# Side-chain swaps in a minibinder against a bacterial DNA-binding protein

The starting design was a 90-residue minibinder that laid its third and fourth helices against a mostly helical surface of a bacterial DNA-binding protein.

Target: MENFLDTSSKNFLYNIIEKILRKMFEQVINEASQGLNERAEYLDIKQLSSMYSMSVPEVEQNFVKDKRMQMIEKRKPGTSKGKRYWPAKEAIKICNDIMNHWD

Starting design: MEEKIRRVRERYRELRSLVERELGDSPEVREQLRRLDAQVERVIESGFGIGDVQRLFKENIKLLRLSPGREVALEVAERIGNLNTAVISS

Co-folded model of the target and the binder:
């Protein structure tokens, strides 16, 4: 037997290390993402596509269909079927969370 | 931007060297290094796009599962952190 860890202790250690790395990464990537778009109050689907290196269909399936994204979805005033927008600050947090837990 | 790319390549080289020394030479390790090599290049090519940076992190985390013990896992985690810092820095 390796004299460092048994299987159960190894899984516990790896889970802790992974959790710490994910938390640190989440904090830094959210800050960096907001800095890239600090002046835009809203994002449209093309901006999300470009920002996340995803096709528009992928953005639809992976981000826009998420309940949190649907809850913050907006359309320009005066149109019920106009172009869709998402508040940038909230959308970036949601999309980063989705990707961070994406397997 | 050229200096950031150099720093990212240097930190990745450090991680890659650690992996080769401590995780051994198995098909699983070779495949993970191949995926990492490719993803590092995609991150650089995209100009450090958020989506590609996220994908790089996901591939790096898989190295923890390949680590043989506590000391190696912690060294791998340290190098992943160093690479993340270089990738995310302005």
């Amino acid at each position: 037997m390796e004299n460092f860890l048994d299987t159960s202790s190894k899984n516990f250690l790896y889970n802790i290390i992974e959790k710490i790395l994910r938390k640190m990464f989440e904090q830094v990537i959210n800050e960096a993402s907001q800095g890239l778009n600090e002046r835009a109050e809203y994002l449209d689907i093309k901006q999300l596509s470009s920002m996340y290196s995803m096709s528009v269909p992928e953005v639809e399936q992976n981000f826009v269909k998420d309940k949190r994204m649907q809850m913050i979805e907006k359309r320009k005033p005066g149109t019920s079927k106009g172009k869709r927008y998402w508040p940038a600050k909230e959308a970036i947090k949601i999309c980063n969370d989705i990707m961070n837990h994406w397997d | 931007m050229e200096e950031k790319i150099r720093r990212v390549r240097e930190r990745y080289r450090e991680l890659r060297s650690l992996v080769e020394r401590e995780l051994g030479d198995s098909p699983e390790v070779r495949e993970q290094l191949r995926r990492l090599d490719a993803q590092v290049e995609r991150v650089i090519e995209s100009g450090f796009g958020i989506g590609d940076v996220q994908r790089l992190f996901k591939e790096n985390i898989k190295l923890l599962r390949l680590s043989p013990g506590r000391e190696v896992a912690l060294e791998v985690a340290e190098r992943i952190g160093n690479l993340n810092t270089a990738v995310i820095s302005s």

Binder Val53, Gln54, Phe57, Ile61 and Leu64 followed the target helix from Ile17 to Phe25, with helix 4 alongside. Binder Ile50, Asp52 and Arg55 hydrogen-bonded to the target's Met51–Ser53 stretch. All structures here were predicted, and every binding outcome was computed from them rather than measured.

Each step was compared with the parent, meaning the best design up to that point. Swaps always name binder residues.

## Step 1: Phe57→Ile

The Phe57→Ile variant was predicted to bind less tightly than the parent. Phe57 had rested against target Leu21, Arg22 and Phe25, whereas the variant could not be placed reliably. A shorter, branched side chain probably could not cover that patch as the ring did, and Phe57 stayed.

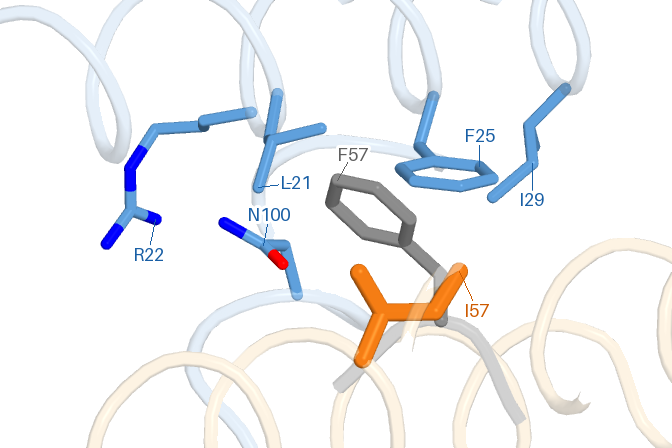
Phe57→Ile near target Leu21, Arg22 and Phe25, with the old side chain gray, the new one orange and target residues blue. The close-ups each come from a single predicted structure, whose polar contacts are dashed; only those that persist from model to model count as bonds in the text.

## Step 2: Phe57→Tyr + Arg70→Ile

Predicted affinity improved with Phe57→Tyr + Arg70→Ile, and this variant became the parent. Tyr57 kept the ring's contacts and added a hydrogen bond to the backbone of target Arg22. Ile70 touched target Leu13, as arginine had, and also Tyr14, plausibly suiting that nonpolar patch. This step alone could not assign the credit.

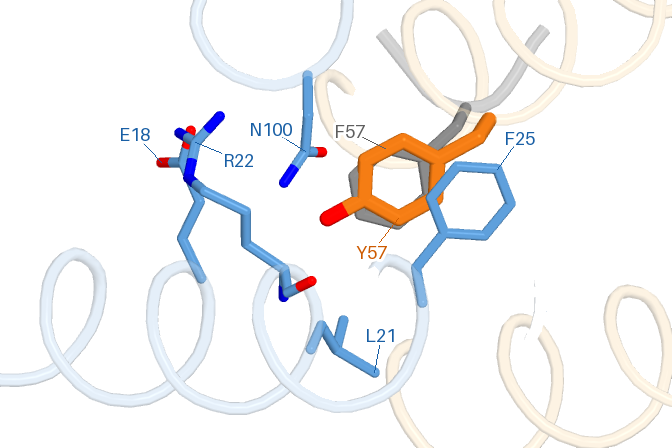
Phe57→Tyr beside target Leu21, Arg22 and Phe25.

## Step 3: Tyr57→Arg + Leu64→Trp

Introducing Tyr57→Arg + Leu64→Trp gave much looser predicted binding, so neither was kept. No dependable complex emerged. Arginine may have been repelled by target Arg22, and tryptophan may have been too large for leucine's place against target Ile17 and Glu18. Either could have been responsible.

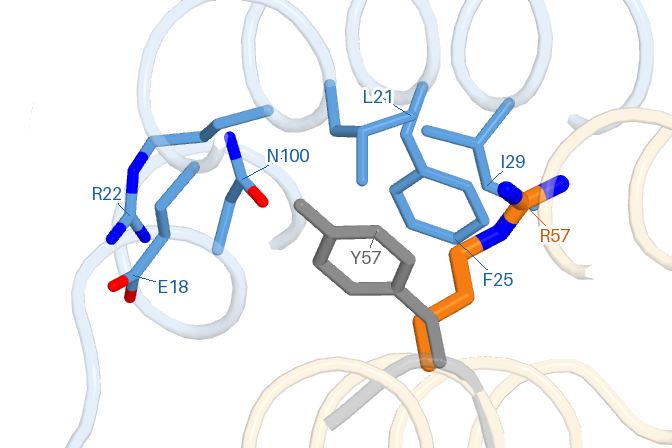
Tyr57→Arg overlaid on the parent's pose, near target Leu21, Arg22 and Phe25.

## Step 4: Gly49→Ala

With Gly49→Ala, computed affinity was greatly diminished, and the parent stood. The loop glycine had only grazed target Met51, and the variant's placement was uncertain. Alanine restricts backbone geometry more than glycine, but the contacts did not explain so large a loss.

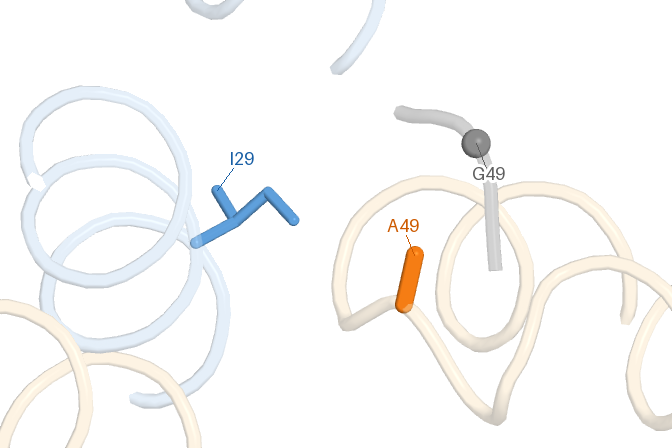
Gly49→Ala overlaid on the parent's pose, with target Ile29.

## Step 5: Asp52→His + Ile70→Met

The Asp52→His + Ile70→Met variant was modelled as binding far less tightly and was dropped. Asp52 had hydrogen-bonded to target Ser53, while Ile70 had covered target Leu13 and Tyr14. Disturbing either site might have mattered, but with paired swaps and no trustworthy structure, the cause stayed open.

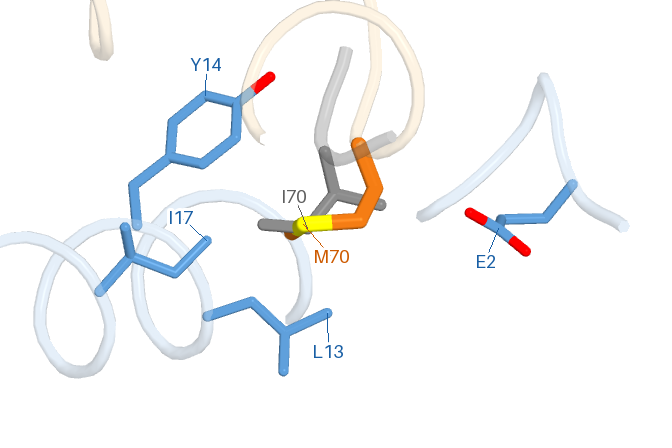
Ile70→Met near target Leu13, Tyr14 and Ile17.

## Step 6: Gly51→Phe + Ile88→Phe

Predicted affinity declined steeply with Gly51→Phe + Ile88→Phe, leaving the parent unchanged. Gly51 had shared a backbone hydrogen bond with target Met51, and Ile88 had leaned on target Phe25 and Val28. The variant found no convincing fit, perhaps because a bulky ring at either position held the chains apart.

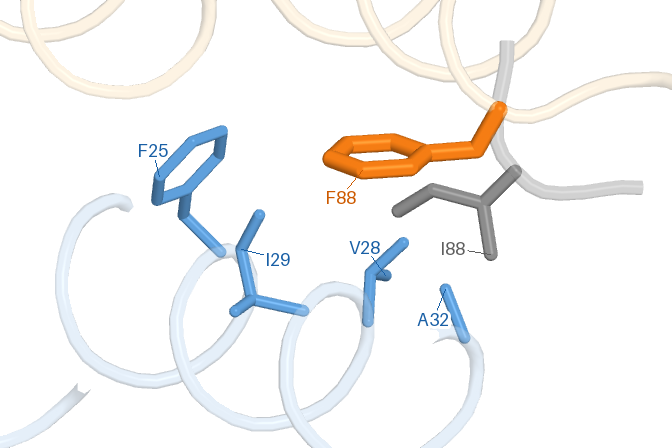
Ile88→Phe beside target Phe25, Val28 and Ile29.

## Step 7: Gln54→Ile + Ile88→Val

Introducing Gln54→Ile + Ile88→Val gave much tighter predicted binding, and both were carried forward. Gln54 had touched target Phe25 and Met99 and hydrogen-bonded to Asn96. Ile54 gave up that bond but packed against all three, plus target Ile29. The smaller Val88 kept target Val28 and lost Phe25. Better nonpolar burial at position 54 is a plausible explanation, although neither swap was tested alone.

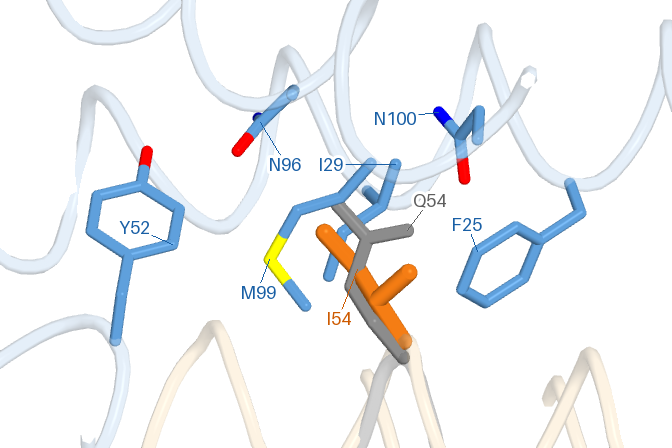
Gln54→Ile among target Phe25, Ile29, Asn96 and Met99.

## Step 8: Tyr57→Phe

With Tyr57→Phe, computed affinity improved, making this the new parent. Removing the hydroxyl cost the bond to target Arg22's backbone, but the ring regained target Leu21, which tyrosine had ceased to contact. Binder Lys58 gained a hydrogen bond to target Met99's backbone, while binder Ile54, Lys58 and Ala77 lost packing against target Ile29, Asn100 and Leu21, respectively.

Seating the ring apparently mattered more than the hydroxyl's bond. This also suggested that Ile70 had driven the gain in step 2, though the background had since changed.

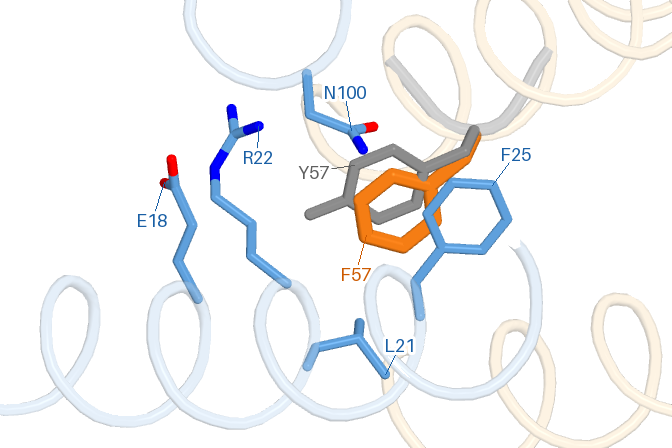
Tyr57→Phe beside target Leu21, Arg22 and Phe25.

## Step 9: Ala77→Phe + Ile80→Trp

The Ala77→Phe + Ile80→Trp variant was predicted to bind far less tightly and was set aside. Both rings met target Leu21, which Ile80 had already covered and Ala77 had brushed. Binder Leu64 traded target Ile17 and Glu18 for Leu21, and binder Ile70 lost target Tyr14. The added bulk seemed to disrupt neighbouring packing.

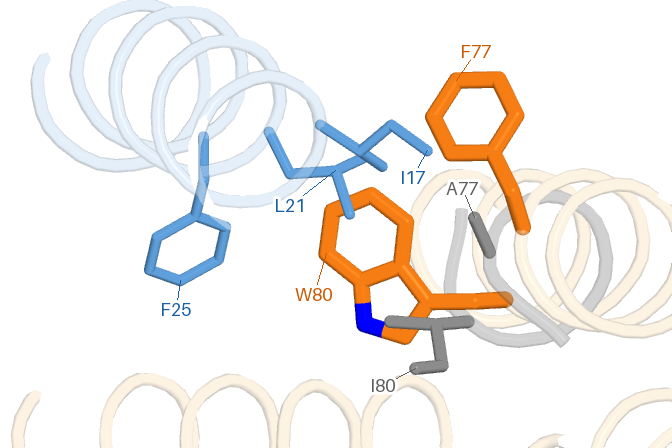
Ala77→Phe + Ile80→Trp near target Ile17, Leu21 and Phe25.

## Step 10: Ile61→Gln

Modelled affinity fell sharply with Ile61→Gln, so isoleucine stayed. It had nestled against target Glu18, Leu21 and Arg22, whereas the variant had no well-defined binding mode. Charged residues have nonpolar stems, and those stems, together with target Leu21, probably suited a hydrocarbon better than an amide.

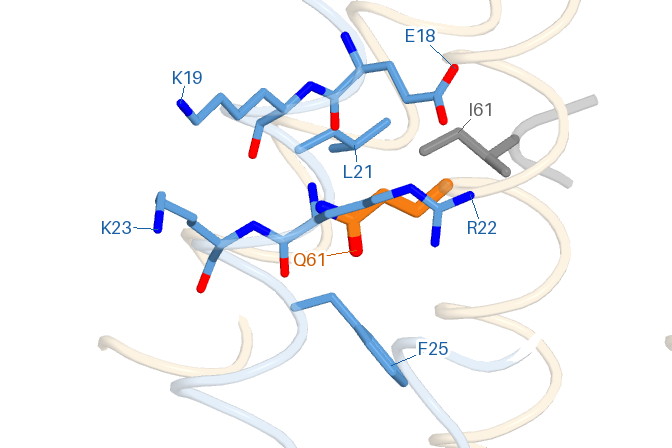
Ile61→Gln overlaid on the parent's pose, near target Glu18, Leu21 and Arg22.

## Step 11: Ile70→Pro

Introducing Ile70→Pro left predicted binding about steady, and the parent was retained. Proline kept target Leu13 and exchanged target Tyr14 for Leu5. Sitting at the start of helix 4 probably helped, since a helix's first turn can accommodate proline's lack of a backbone NH.

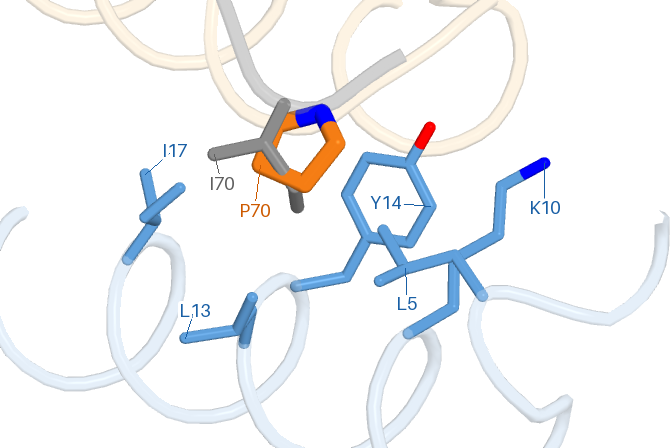
Ile70→Pro near target Leu5, Leu13 and Tyr14.

## Step 12: Asp52→Tyr

With Asp52→Tyr, computed affinity was greatly reduced, so aspartate remained. Tyrosine lay against target Ser53 without the former hydrogen bond. Bonds from binder Ile50 and Lys58 to the backbones of target Met51 and Asn100, respectively, also disappeared. The short aspartate may have kept this region aligned.

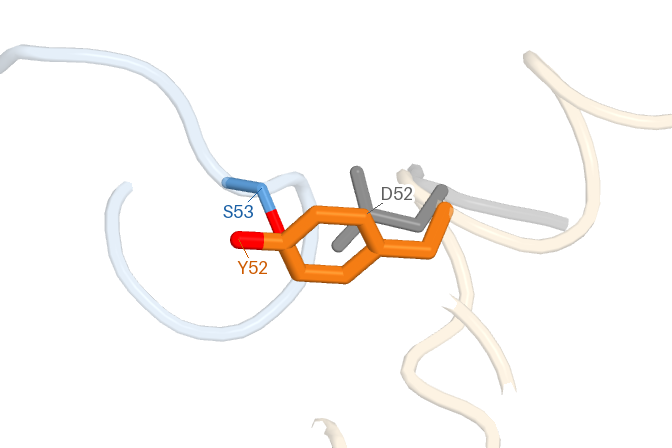
Asp52→Tyr beside target Ser53.

## Step 13: Ile50→Ser

The Ile50→Ser variant was expected to bind less tightly and was not kept. Serine preserved the backbone bond to target Met51 and contact with Tyr52, but lost target Ser33. Binder Ile54 regained target Ile29, which apparently did not offset the smaller nonpolar surface at position 50.

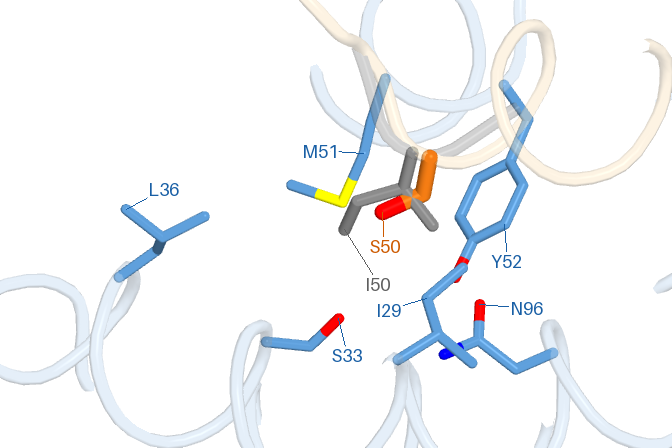
Ile50→Ser near target Ser33, Met51 and Tyr52.

## Step 14: Ile54→Asn

Predicted affinity declined heavily with Ile54→Asn, and the parent stood. Ile54 had contacted target Phe25, Asn96, Met99 and Asn100, while the variant could not be positioned with confidence. Burying a polar amide there was probably costly, consistent with step 7.

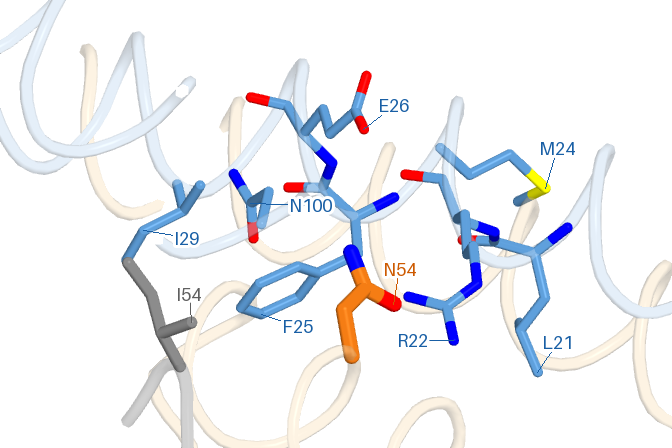
Ile54→Asn overlaid on the parent's pose, near target Phe25, Ile29 and Asn100.

## Step 15: Gly69→Trp

Introducing Gly69→Trp gave far looser modelled binding, so glycine stayed. Its backbone had hydrogen-bonded to target Tyr14, and the variant yielded no reliable arrangement. Tryptophan may have distorted the loop leading into helix 4 or crowded the tyrosine.

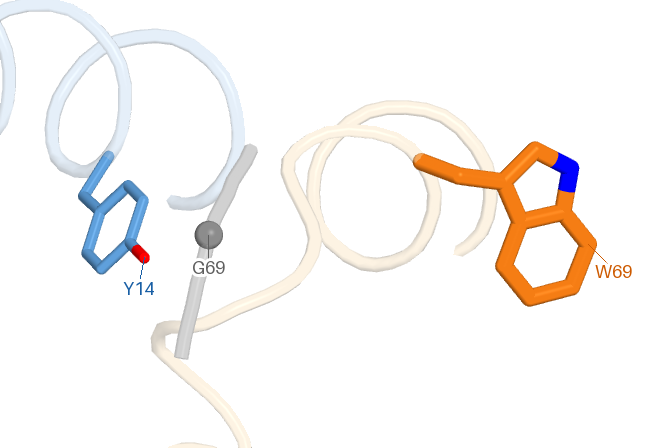
Gly69→Trp overlaid on the parent's pose, beside target Tyr14.

## Step 16: Gly49→Ala

With Gly49→Ala, computed affinity improved over the parent, and the swap was kept. Where glycine had skimmed target Met51, alanine lightly touched target Ser50, Met51 and Ser53. The same swap had fared far worse in step 4, before the parent carried Ile54, Phe57 and Val88. Its effect may depend on that background, but such faint contacts did not explain the reversal.

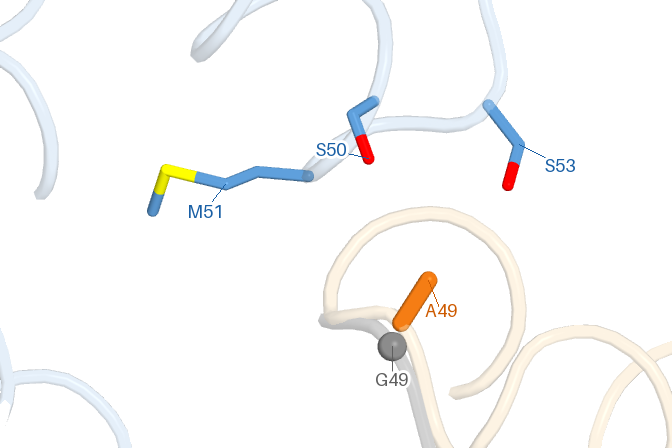
Gly49→Ala near target Ser50, Met51 and Ser53.

## Gly49→Ala + Gln54→Ile + Arg70→Ile + Ile88→Val

The best design overall carried these four net swaps and was predicted to bind far more tightly than the start.

Final design: MEEKIRRVRERYRELRSLVERELGDSPEVREQLRRLDAQVERVIESGFAIGDVIRLFKENIKLLRLSPGIEVALEVAERIGNLNTAVVSS

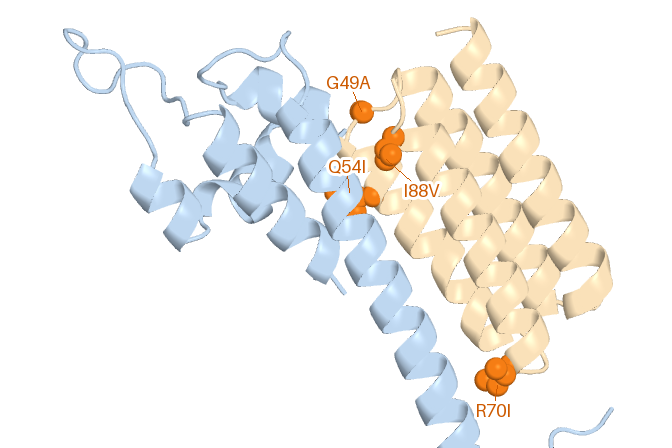
The final complex, with the target pale blue, the binder pale orange and side chains that differ from the start as orange spheres.

## What this target wants

The predictions favor a nonpolar face on binder helix 3: phenylalanine at 57 against target Leu21, Arg22 and Phe25, isoleucine at 54 against target Phe25 and Met99, and isoleucines at 50 and 61. On helix 4, they favor a compact nonpolar residue at 70 and accommodate valine at 88.

Around that core, they favor keeping binder Asp52 bonded to target Ser53, along with the backbone bonds from binder Ile50 and Gly51 to target Met51 and from binder Gly69 to target Tyr14. Alanine at binder position 49 helped only in the later background.

The predictions argue against amides at binder positions 54 and 61 and large rings at 52 and 69. Arginine at 57 and aromatic bulk at 51, 64, 77, 80 or 88 also looked unfavorable, although those were tested only in pairs.